The target is urease accessory protein UreD from Pseudonocardiales.

Target sequence: MTLTAGAATGLSAVDATARLRLVDGRLTWASAPPVVLRRTGPRRVHVVAVGGGPLGGDRLRLRVELGPGERLAVHSAAATVVQPGRDAGAVASCAVEAELAAGSAFDWRPEPTVVCDGAAWEPSVRLDLAEGARARVVEQLVLGRTGQDGGRCAATLRAGVAGAPVLATTTLLDGADPVLTGLGGTGGARSVGTVLVVGPGAPAGEESGDDDAVWARTPLDGPGSLLTALGGTRAVAGVLAREGGAQRPWW

Starting minibinder: SPEERMQRILDEFQNPPDERVELMSILQWAVDEGSPLFIERAYYLAELIGKQNRDLARKLGLSVPA

Predicted complex (target, then binder):
């Protein structure tokens, strides 16, 4: 990326695609700052954010390819703190796109993401599963740093199995919009958590709870389920720790 | 051991340092990279986070010099 004098506001957004591939037992990767990849185990990679951000206007992408039967867990190394860009309303996005071959297993469990005042965050996860593949996604969103109301978020999850869609959903949060954060929306909750499990053996039953956070699990249009939790940041984290399975991949 | 080193890395990233250390890490990385883009982002972030901290201090009734 080349910084040009045409950046009259003094801030340039980044457009970065990192790639991660595990095929035939060989893990290869290409980092793209601010998205840096570190192998932290035989079947484990951490995403390390460098250089600050995400900032409004950033277009980030992680592309993951798992060959037949390969297993990989990907985490982030720290909480993600999304900040506004210099251009008002500019959207920061991060797309995780995973191609999962037959019998492979993928676990995406980043640290929580905080969406700061003035930020617009549009994260997405797209999972393309071949027959017999499995995936788990565990994510937490938090509205604002301490003292903030929080920005706006539109988080998308999409999953397909053997070319057939089994999930397409978008979660909307806006710390500054009382309709979305009030009784008709998140009910004043500062955090939303999700657990998506797809594939053979994935829990598909309907279940709900109302401990410190309100949560419900619903079956997919295929093998698996989606759990959503709403509540305070600590309460949601507790639900995700309990209902999101072991820190290690379930395979 | 490799396993102990791995655990220390994970512990460090799961227990992030305070905000000032985060900003210094962003600046240090940008300088080490030699990227004008990331240096400018580091200055922007420092200004932005400073403003957020001053706003929080005012909400708590504290007087904090800039």
């Amino acid at each position: 990326m080349t910084l040009t004098a045409g950046a009259a506001t003094g801030l340039s957004a980044v457009d970065a695609t990192a790639r991660l591939r595990l095929v035939d037992g060989r893990l290869t990767w290409a980092s793209a700052p601010p998205v840096v990849l570190r192998r932290t185990g035989p079947r484990r990679v951490h995403v390390v954010a460098v250089g600050g951000g995400p900032l409004g206007g950033d277009r980030l992408r992680l592309r993951v390819e798992l060959g037949p039967g390969e297993r990989l867990a990907v985490h982030s190394a720290a909480a993600t703190v999304v900040q506004p860009g210099r251009d008002a309303g500019a959207v920061a996005s991060c797309a995780v796109e995973a191609e999962l071959a037959a019998g492979s297993a993928f676990d995406w469990r980043p640290e929580p993401t905080v969406v700061c005042d003035g930020a617009a965050w549009e994260p997405s996860v797209r999972l393309d599963l071949a027959e017999g593949a499995r995936a788990r996604v565990v994510e937490q969103l938090v509205l604002g740093r301490t003292g903030q109301d929080g920005g706006r978020c539109a988080a998308t999850l999409r999953a397909g199995v053997a070319g057939a869609p089994v999930l397409a959903t978008t979660t909307l949060l806006d710390g500054a919009d009382p309709v979305l954060t009030g009784l008709g929306g998140t009910g004043g909750a500062r955090s939303v958590g999700t657990v998506l499990v797809v594939g053979p053996g994935a829990p598909a039953g309907e279940e709900s709870g109302d401990d410190d956070a309100v949560w419900a699990r619903t079956p997919l249009d295929g093998p698996g389920s989606l759990l959503t939790a709403l509540g305070g940041t600590r309460a949601v984290a507790g639900v995700l720790a309990r209902e999101g399975g072991a820190q290690r991949p379930w395979w | 051991s490799p396993e102990e080193r791995m655990q220390r890395i994970l512990d460090e990233f799961q227990n992030p340092p305070d905000e000032r250390v985060e900003l210094m890490s962003i600046l240090q990385w940008a300088v080490d990279e030699g990227s004008p883009l990331f240096i400018e982002r580091a200055y922007y972030l420092a200004e932005l986070i400073g403003k957020q901290n001053r706003d929080l201090a005012r909400k708590l009734g504290l007087s904090v010099p800039a």

All structures and binding outcomes here are predictions from modeled complexes, not measurements.

The first design swaps L10I, R41M and Q52I into the binder and ranks far lower than the start, which remains the incumbent. Binder R41, on helix 3, lies against target V14 and L55, hydrogen bonds to the G52 backbone and forms a salt bridge with D58. Binder Q52 hydrogen bonds to target Q83 and R145, while binder L10 has no lasting partner. The variant has no reliable pose. Methionine and isoleucine cannot supply those polar links, a likely cost, though the swaps are not separated.

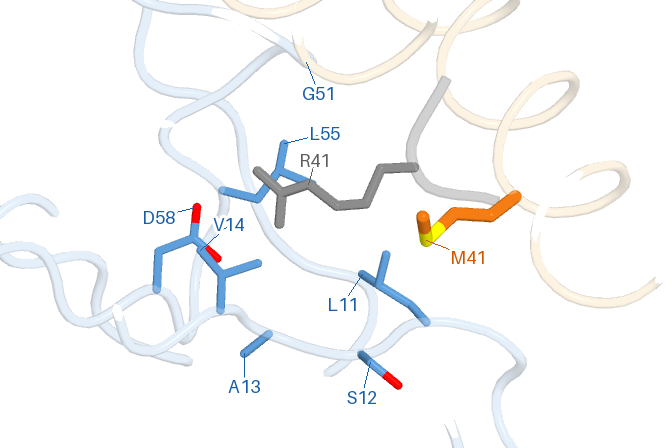
R41M overlaid on the incumbent's pose near target V14, L55 and D58, with the old side chain gray, the new one orange and target residues blue. Throughout, dashed lines are the polar contacts of just the one model drawn; the text follows the consensus of the predictions, so the two can differ.

With L48P, I49S, L56Q and K59Y, all on binder helix 3, computed binding goes down sharply. In the incumbent, L48 rests on target Q83 and P84, and K59 hydrogen bonds to the backbone of target G147. Binder I49 and L56 only graze the surface. The new complex cannot be placed with confidence, but a proline within the helix and the loss of other hydrophobic side chains could unsettle this whole stretch.

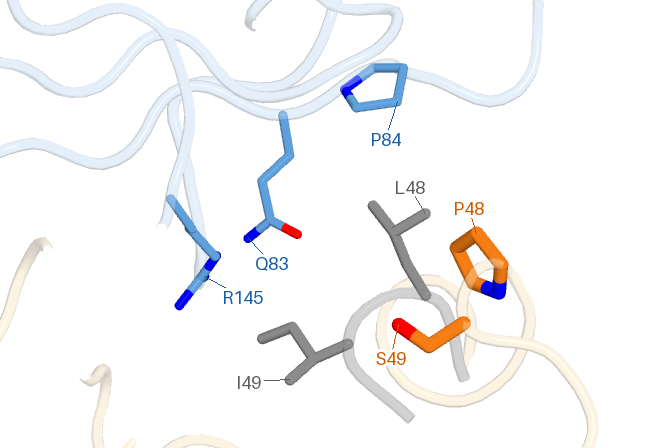
L48P and I49S beside target Q83, P84 and R145.

F38Y alone scores below the incumbent. Near the start of binder helix 3, the phenylalanine sits against target V14, P33, P34 and G51. Tyrosine trades that packing for a hydrogen bond to the P33 backbone. Elsewhere, binder E40 gains contact with target L11, and binder Q52 leans on target R145. These gains apparently do not repay the lost fit against a nonpolar patch.

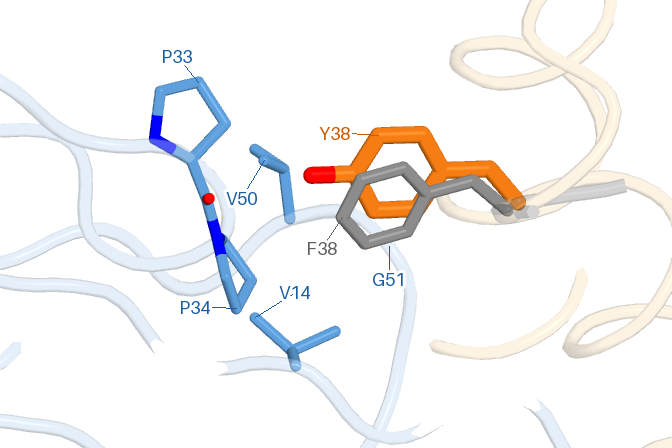
F38Y with target V14, P33, P34 and G51.

The single swap L37P is predicted to destabilize the complex. Binder L37 touches target S12 and V14 from the early part of helix 3. No dependable pose emerges for the variant. Proline has less reach than leucine and restricts the backbone, so either lost contact or a changed helix could be responsible.

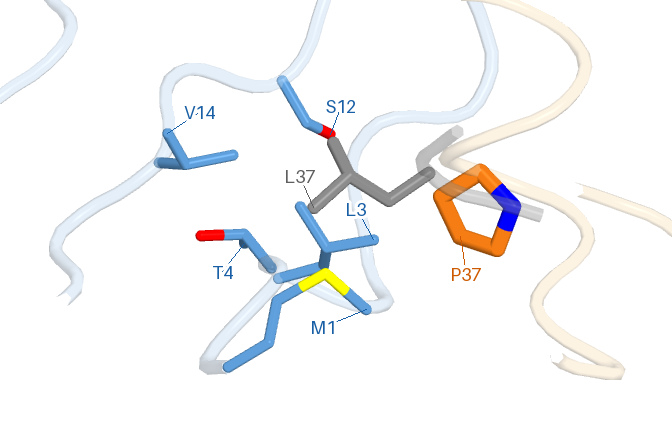
L37P near target M1, L3, S12 and V14.

A design carrying D11E, F13E and F38R ranks much worse. Binder D11 and F13, on helix 1, have no persistent target contacts, whereas F38 covers the patch around target V14 and P33. The variant's placement is uncertain. A charged arginine seems poorly suited to that patch, and exchanging the ring at binder position 13 for a carboxylate might also disturb the fold.

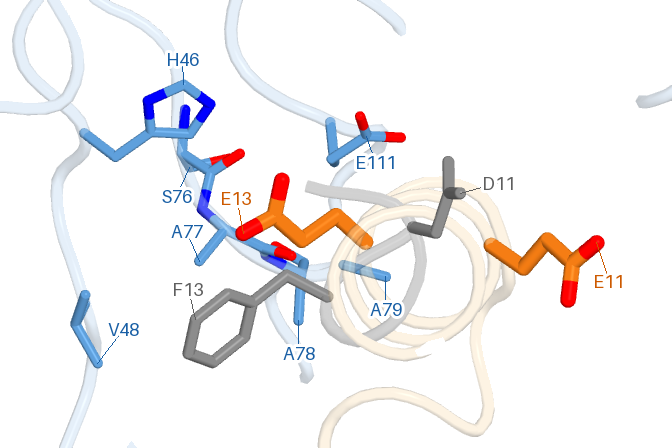
F13E and D11E superimposed on the incumbent's pose, with target H46, V48, S76 and E111.

Combining F13L, F38L and Y44D lowers computed binding. Binder Y44, in helix 3, spreads across target L11, L55, G85 and R86 and hydrogen bonds to the backbone of P84 and G85. Aspartate is probably too short to do the same. The design also gives up the aromatic rings at binder positions 13 and 38 and yields no trustworthy pose, so the loss cannot be assigned to one swap.

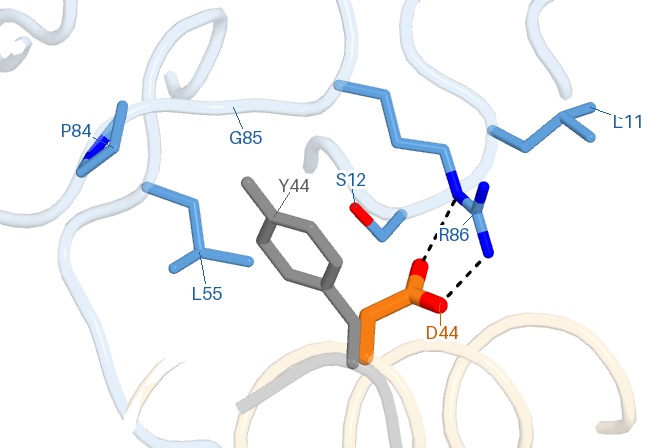
Y44D among target L11, L55, P84, G85 and R86.

F38Y, R41E, L48Q and L56I together score far below the incumbent. R41E puts a negative charge where the binder's arginine pairs with target D58, plausibly turning attraction into repulsion. L48Q makes the side chain facing target Q83 and P84 polar, and F38Y has already ranked lower alone. With the new contacts unresolved, nothing can be said about L56I individually.

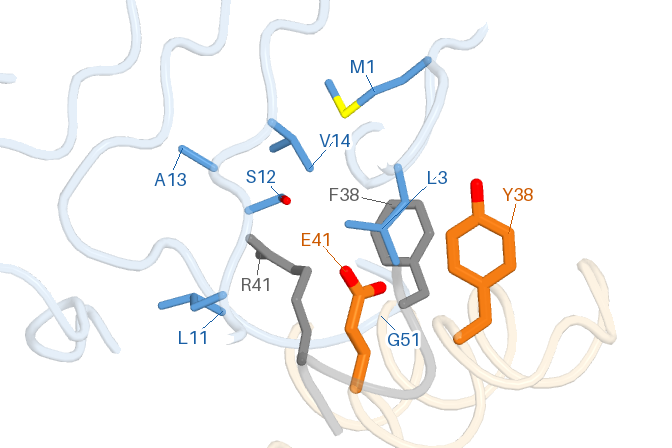
R41E and F38Y laid onto the incumbent's pose, near target L11, S12, V14 and G51.

S25A, on binder helix 2, ranks lower. The serine makes no sustained contact with the target, yet the alanine variant fails to settle into a confident pose. The contacts do not explain this result.

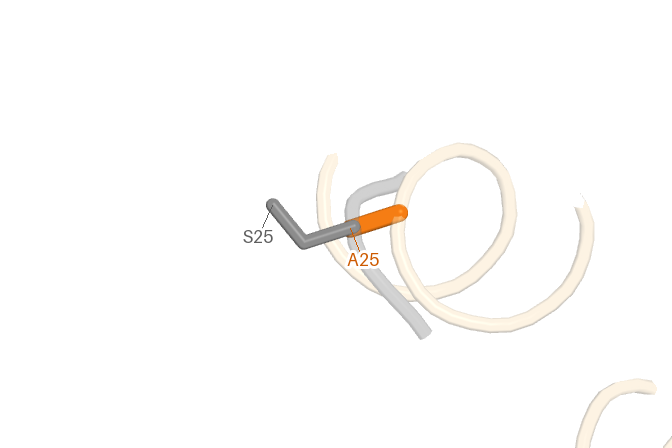
S25A, with no target residue close enough to draw.

Computed binding goes down with M6S, L10F, E19R and Q52L. In the incumbent, E19 on helix 2 forms a salt bridge with target R145, to which binder Q52 also hydrogen bonds. E19R would bring like charges together, and a leucine side chain cannot hydrogen bond. That is an inference, since the variant's pose is unreliable. Binder positions 6 and 10 have no steady partners on the target, but their swaps could alter how helix 1 packs.

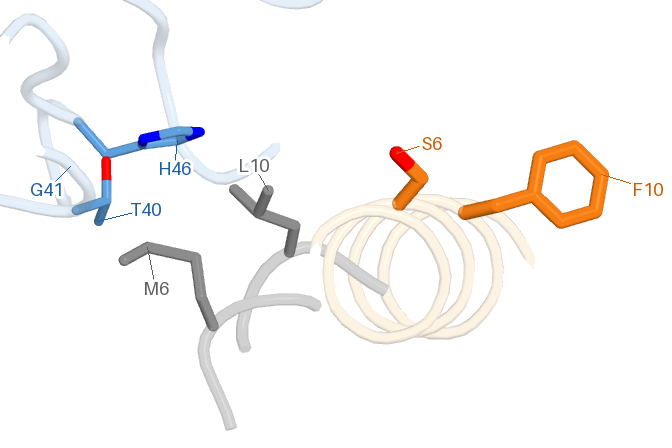
L10F and M6S overlaid on the incumbent's pose, with target T40, G41 and H46.

The design with L10I, E19D, F38L and L56Y ranks worse. The binder's shorter D19 keeps its charge but loses the salt bridge to target R145. Likewise, binder L38 stays hydrophobic but no longer holds the patch that phenylalanine covers, and its neighbor L37 loses target S12. In return, binder I10 meets target R234, and binder Y56 lies on target T146 and G147. The losses seem to dominate, suggesting that reach and shape matter even when chemical class is preserved.

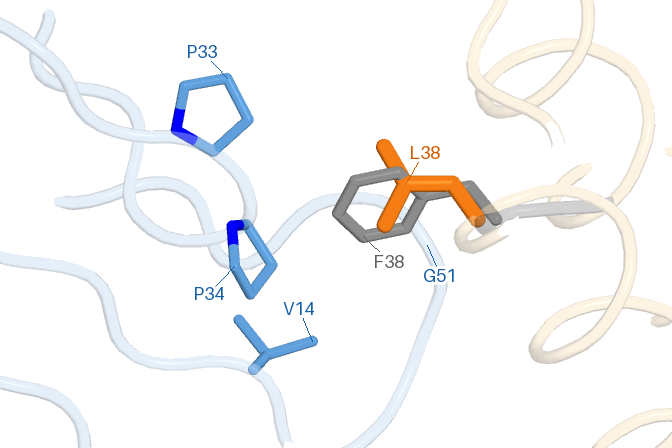
F38L facing target V14, P33, P34 and G51.

E19G, W29K, Y44F and L56F are together predicted to destabilize the complex. Binder W29, on helix 2, lays its broad ring against target P33, V50 and G51, a surface that flexible, charged lysine is unlikely to cover as well. Y44F removes the hydroxyl available to the target backbone at P84 and G85, and E19G removes a partner of target R145. No clear pose shows which loss matters most or what L56F does. The start is still the incumbent.

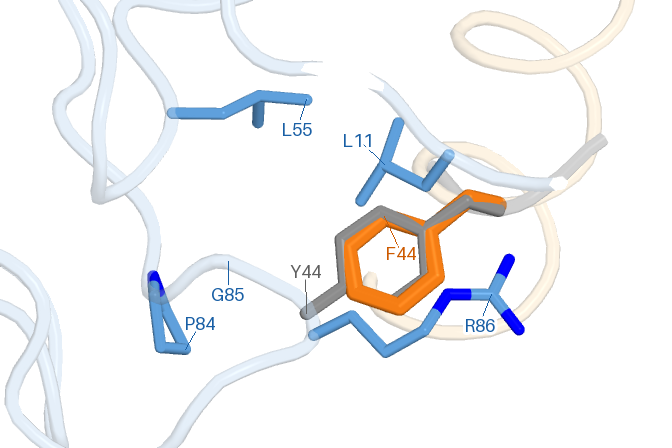
Y44F with target L11, L55, P84, G85 and R86.

With M6I, L56I, K59R and S63P, computed binding goes up greatly, and all four swaps enter the new incumbent. Where binder L56 only brushes target T146 and G147, I56 nestles against R145, G147 and Q148. Binder R59 keeps the lysine's hydrogen bond to the target G147 backbone. Binder positions 6, in helix 1, and 63, in a loop, have no lasting target contact before or after. A closer fit of the β-branched isoleucine against this target loop is a plausible contributor, but no design isolates it, and it did not rescue the earlier combination containing R41E.

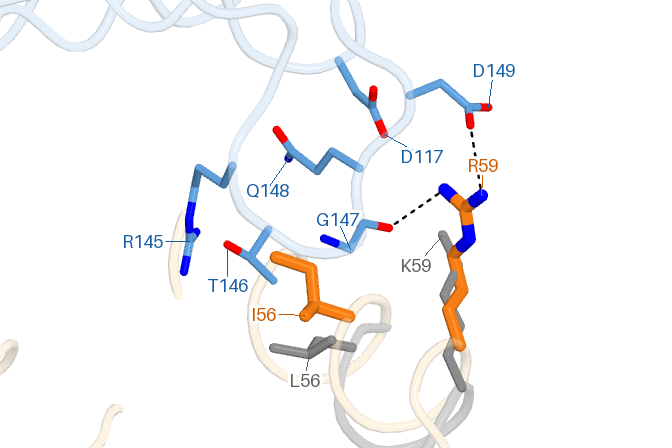
L56I and K59R beside target D117 and the stretch from R145 to D149.

R41W alone ranks far below this incumbent. Tryptophan offers plenty of surface, but it cannot replace the binder arginine's salt bridge with target D58, and its rigid ring may not fit between target V14, G52 and L55. Although the variant's contacts are uncertain, this isolated swap shows how much the prediction depends on position 41.

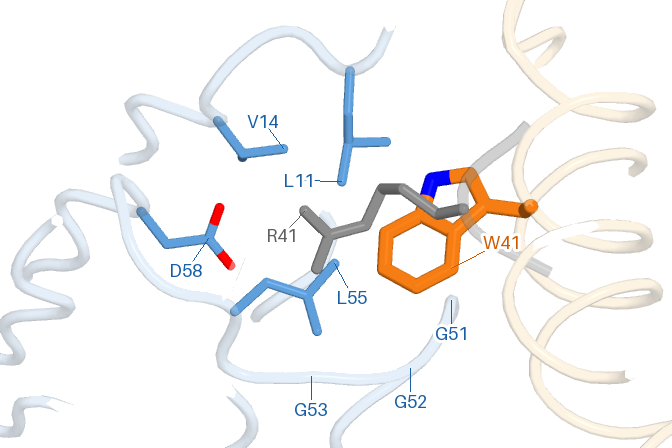
R41W superimposed on the incumbent's pose among target V14, G52, L55 and D58.

F13Y, Q14G and F38Y score above the incumbent, and all three are carried forward. Binder position 13 and the adjoining loop position 14 still have no regular contact with the target. Binder Y38 keeps the ring's packing against target V14 and G51, though not against P33 and P34. When tried alone in the starting binder, F38Y keeps none of this packing and ranks lower. Tyrosine may sit better in the new background, or the other swaps may outweigh its cost.

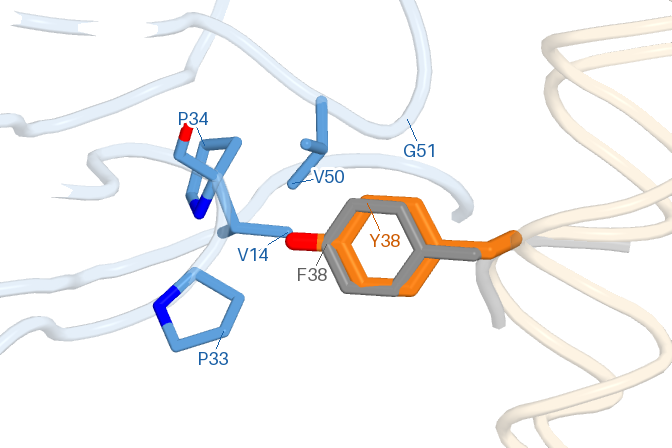
F38Y beside target V14, P33, P34, V50 and G51.

R41F is predicted to destabilize the complex severely. In the current incumbent, R41 hydrogen bonds to the backbone of target S12 and G52, rests on L55 and pairs with D58. Phenylalanine has neither the charge nor the side-chain donors for this, and the variant finds no convincing pose. Together with R41W, this suggests that hydrophobic bulk cannot stand in for arginine's polar network.

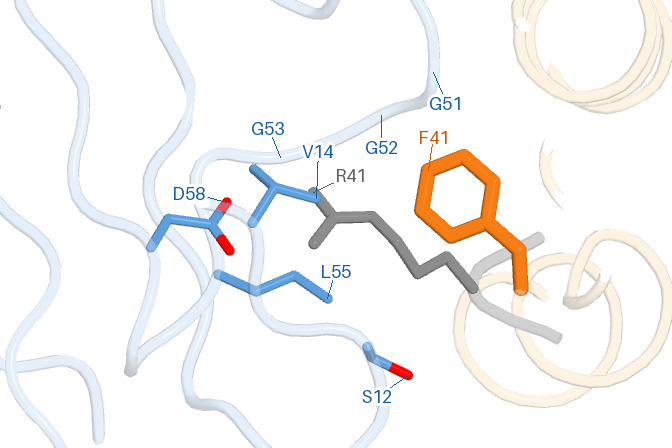
R41F laid onto the incumbent's pose, with target S12, G52, L55 and D58.

A design with E40D, L45I, I56T and L60E, all on binder helix 3, ranks much lower. Binder I45 retains target G52 and L55 but loses Q83. Binder T56 keeps only target G147, giving up R145 and Q148, and binder E60 scarcely reaches the G147 that leucine rests on. Meanwhile, binder D40 preserves a salt bridge with target R86 and adds contact with L11, and binder Y38 gains a hydrogen bond to the target P33 backbone. Thinner packing along the helix probably outweighs these gains.

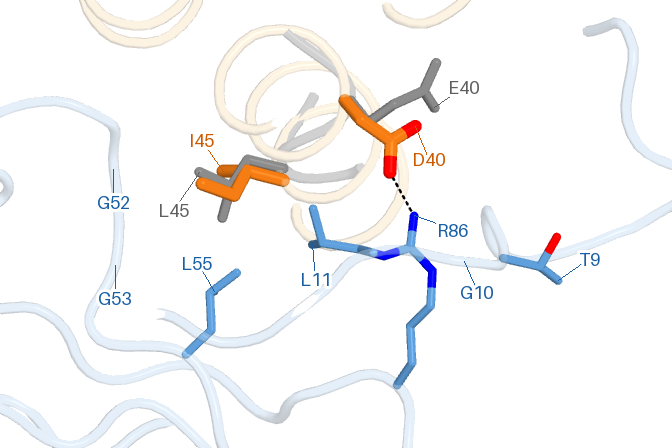
L45I and E40D near target L11, G52, L55 and R86.

N15M ranks higher and becomes the incumbent. Binder position 15 lies in the loop between helices 1 and 2, and neither asparagine nor methionine engages the target consistently. The contacts leave this gain unexplained.

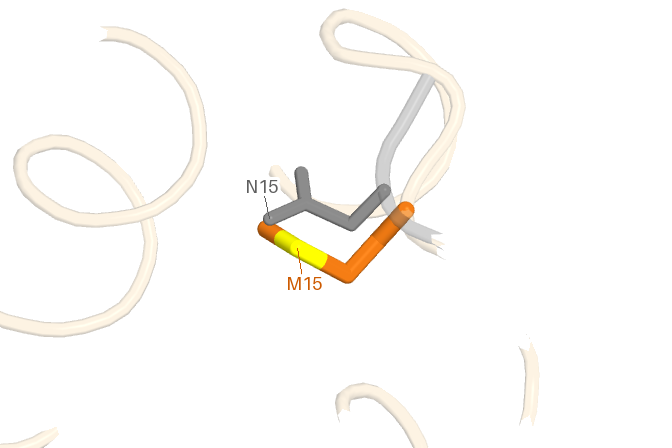
N15M, with no target residue near enough to be shown.

This incumbent is the best design overall and ranks far better than the start, with a confidently predicted interface. It carries M6I, F13Y, Q14G, N15M, F38Y, L56I, K59R and S63P.

Final minibinder: SPEERIQRILDEYGMPPDERVELMSILQWAVDEGSPLYIERAYYLAELIGKQNRDIARRLGLPVPA

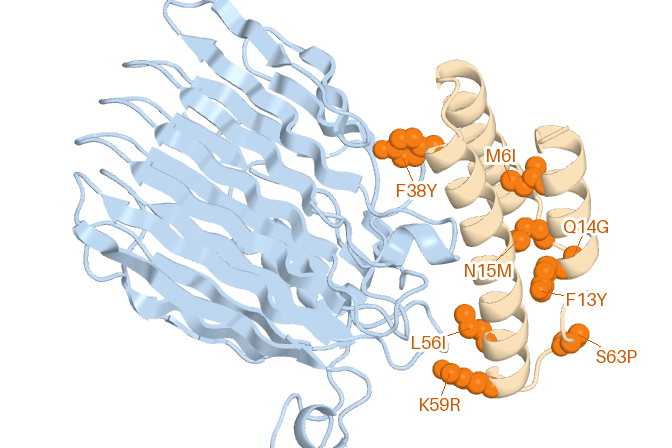
The whole final complex, with the target pale blue, the binder pale orange and side chains that differ from the start as orange spheres.

The predictions favor a binder whose helix 3 carries most of the interface. The clearest preference is for arginine at binder position 41, joining target D58 and the G52 backbone. Position 38 favors an aromatic ring against target V14 and G51, with tyrosine accepted in the final background. The best design keeps L37 on target S12, Y44 against target L11, L55 and the P84 to R86 loop, and leucines at 45 and 48 around target Q83. On helix 2, binder W29 and the unvaried I26 cover the surface around target G51.

Near target R145, the favored arrangement combines the binder's long acidic E19, its hydrogen-bonding Q52 and N53, and its hydrophobic I56 and L60. Binder R59 reaches both the target G147 backbone and D117 in the final model. Support for these choices, as for those at 29, 44, 45 and 48, comes from modeled contacts and combined swaps, so it is less direct.

The predictions disfavor nonpolar or acidic replacements for binder R41, prolines in helix 3, and combinations that shorten contacting side chains or put charges on nonpolar patches. Positions without steady target contacts also deserve care, since S25A lowers computed binding and N15M raises it.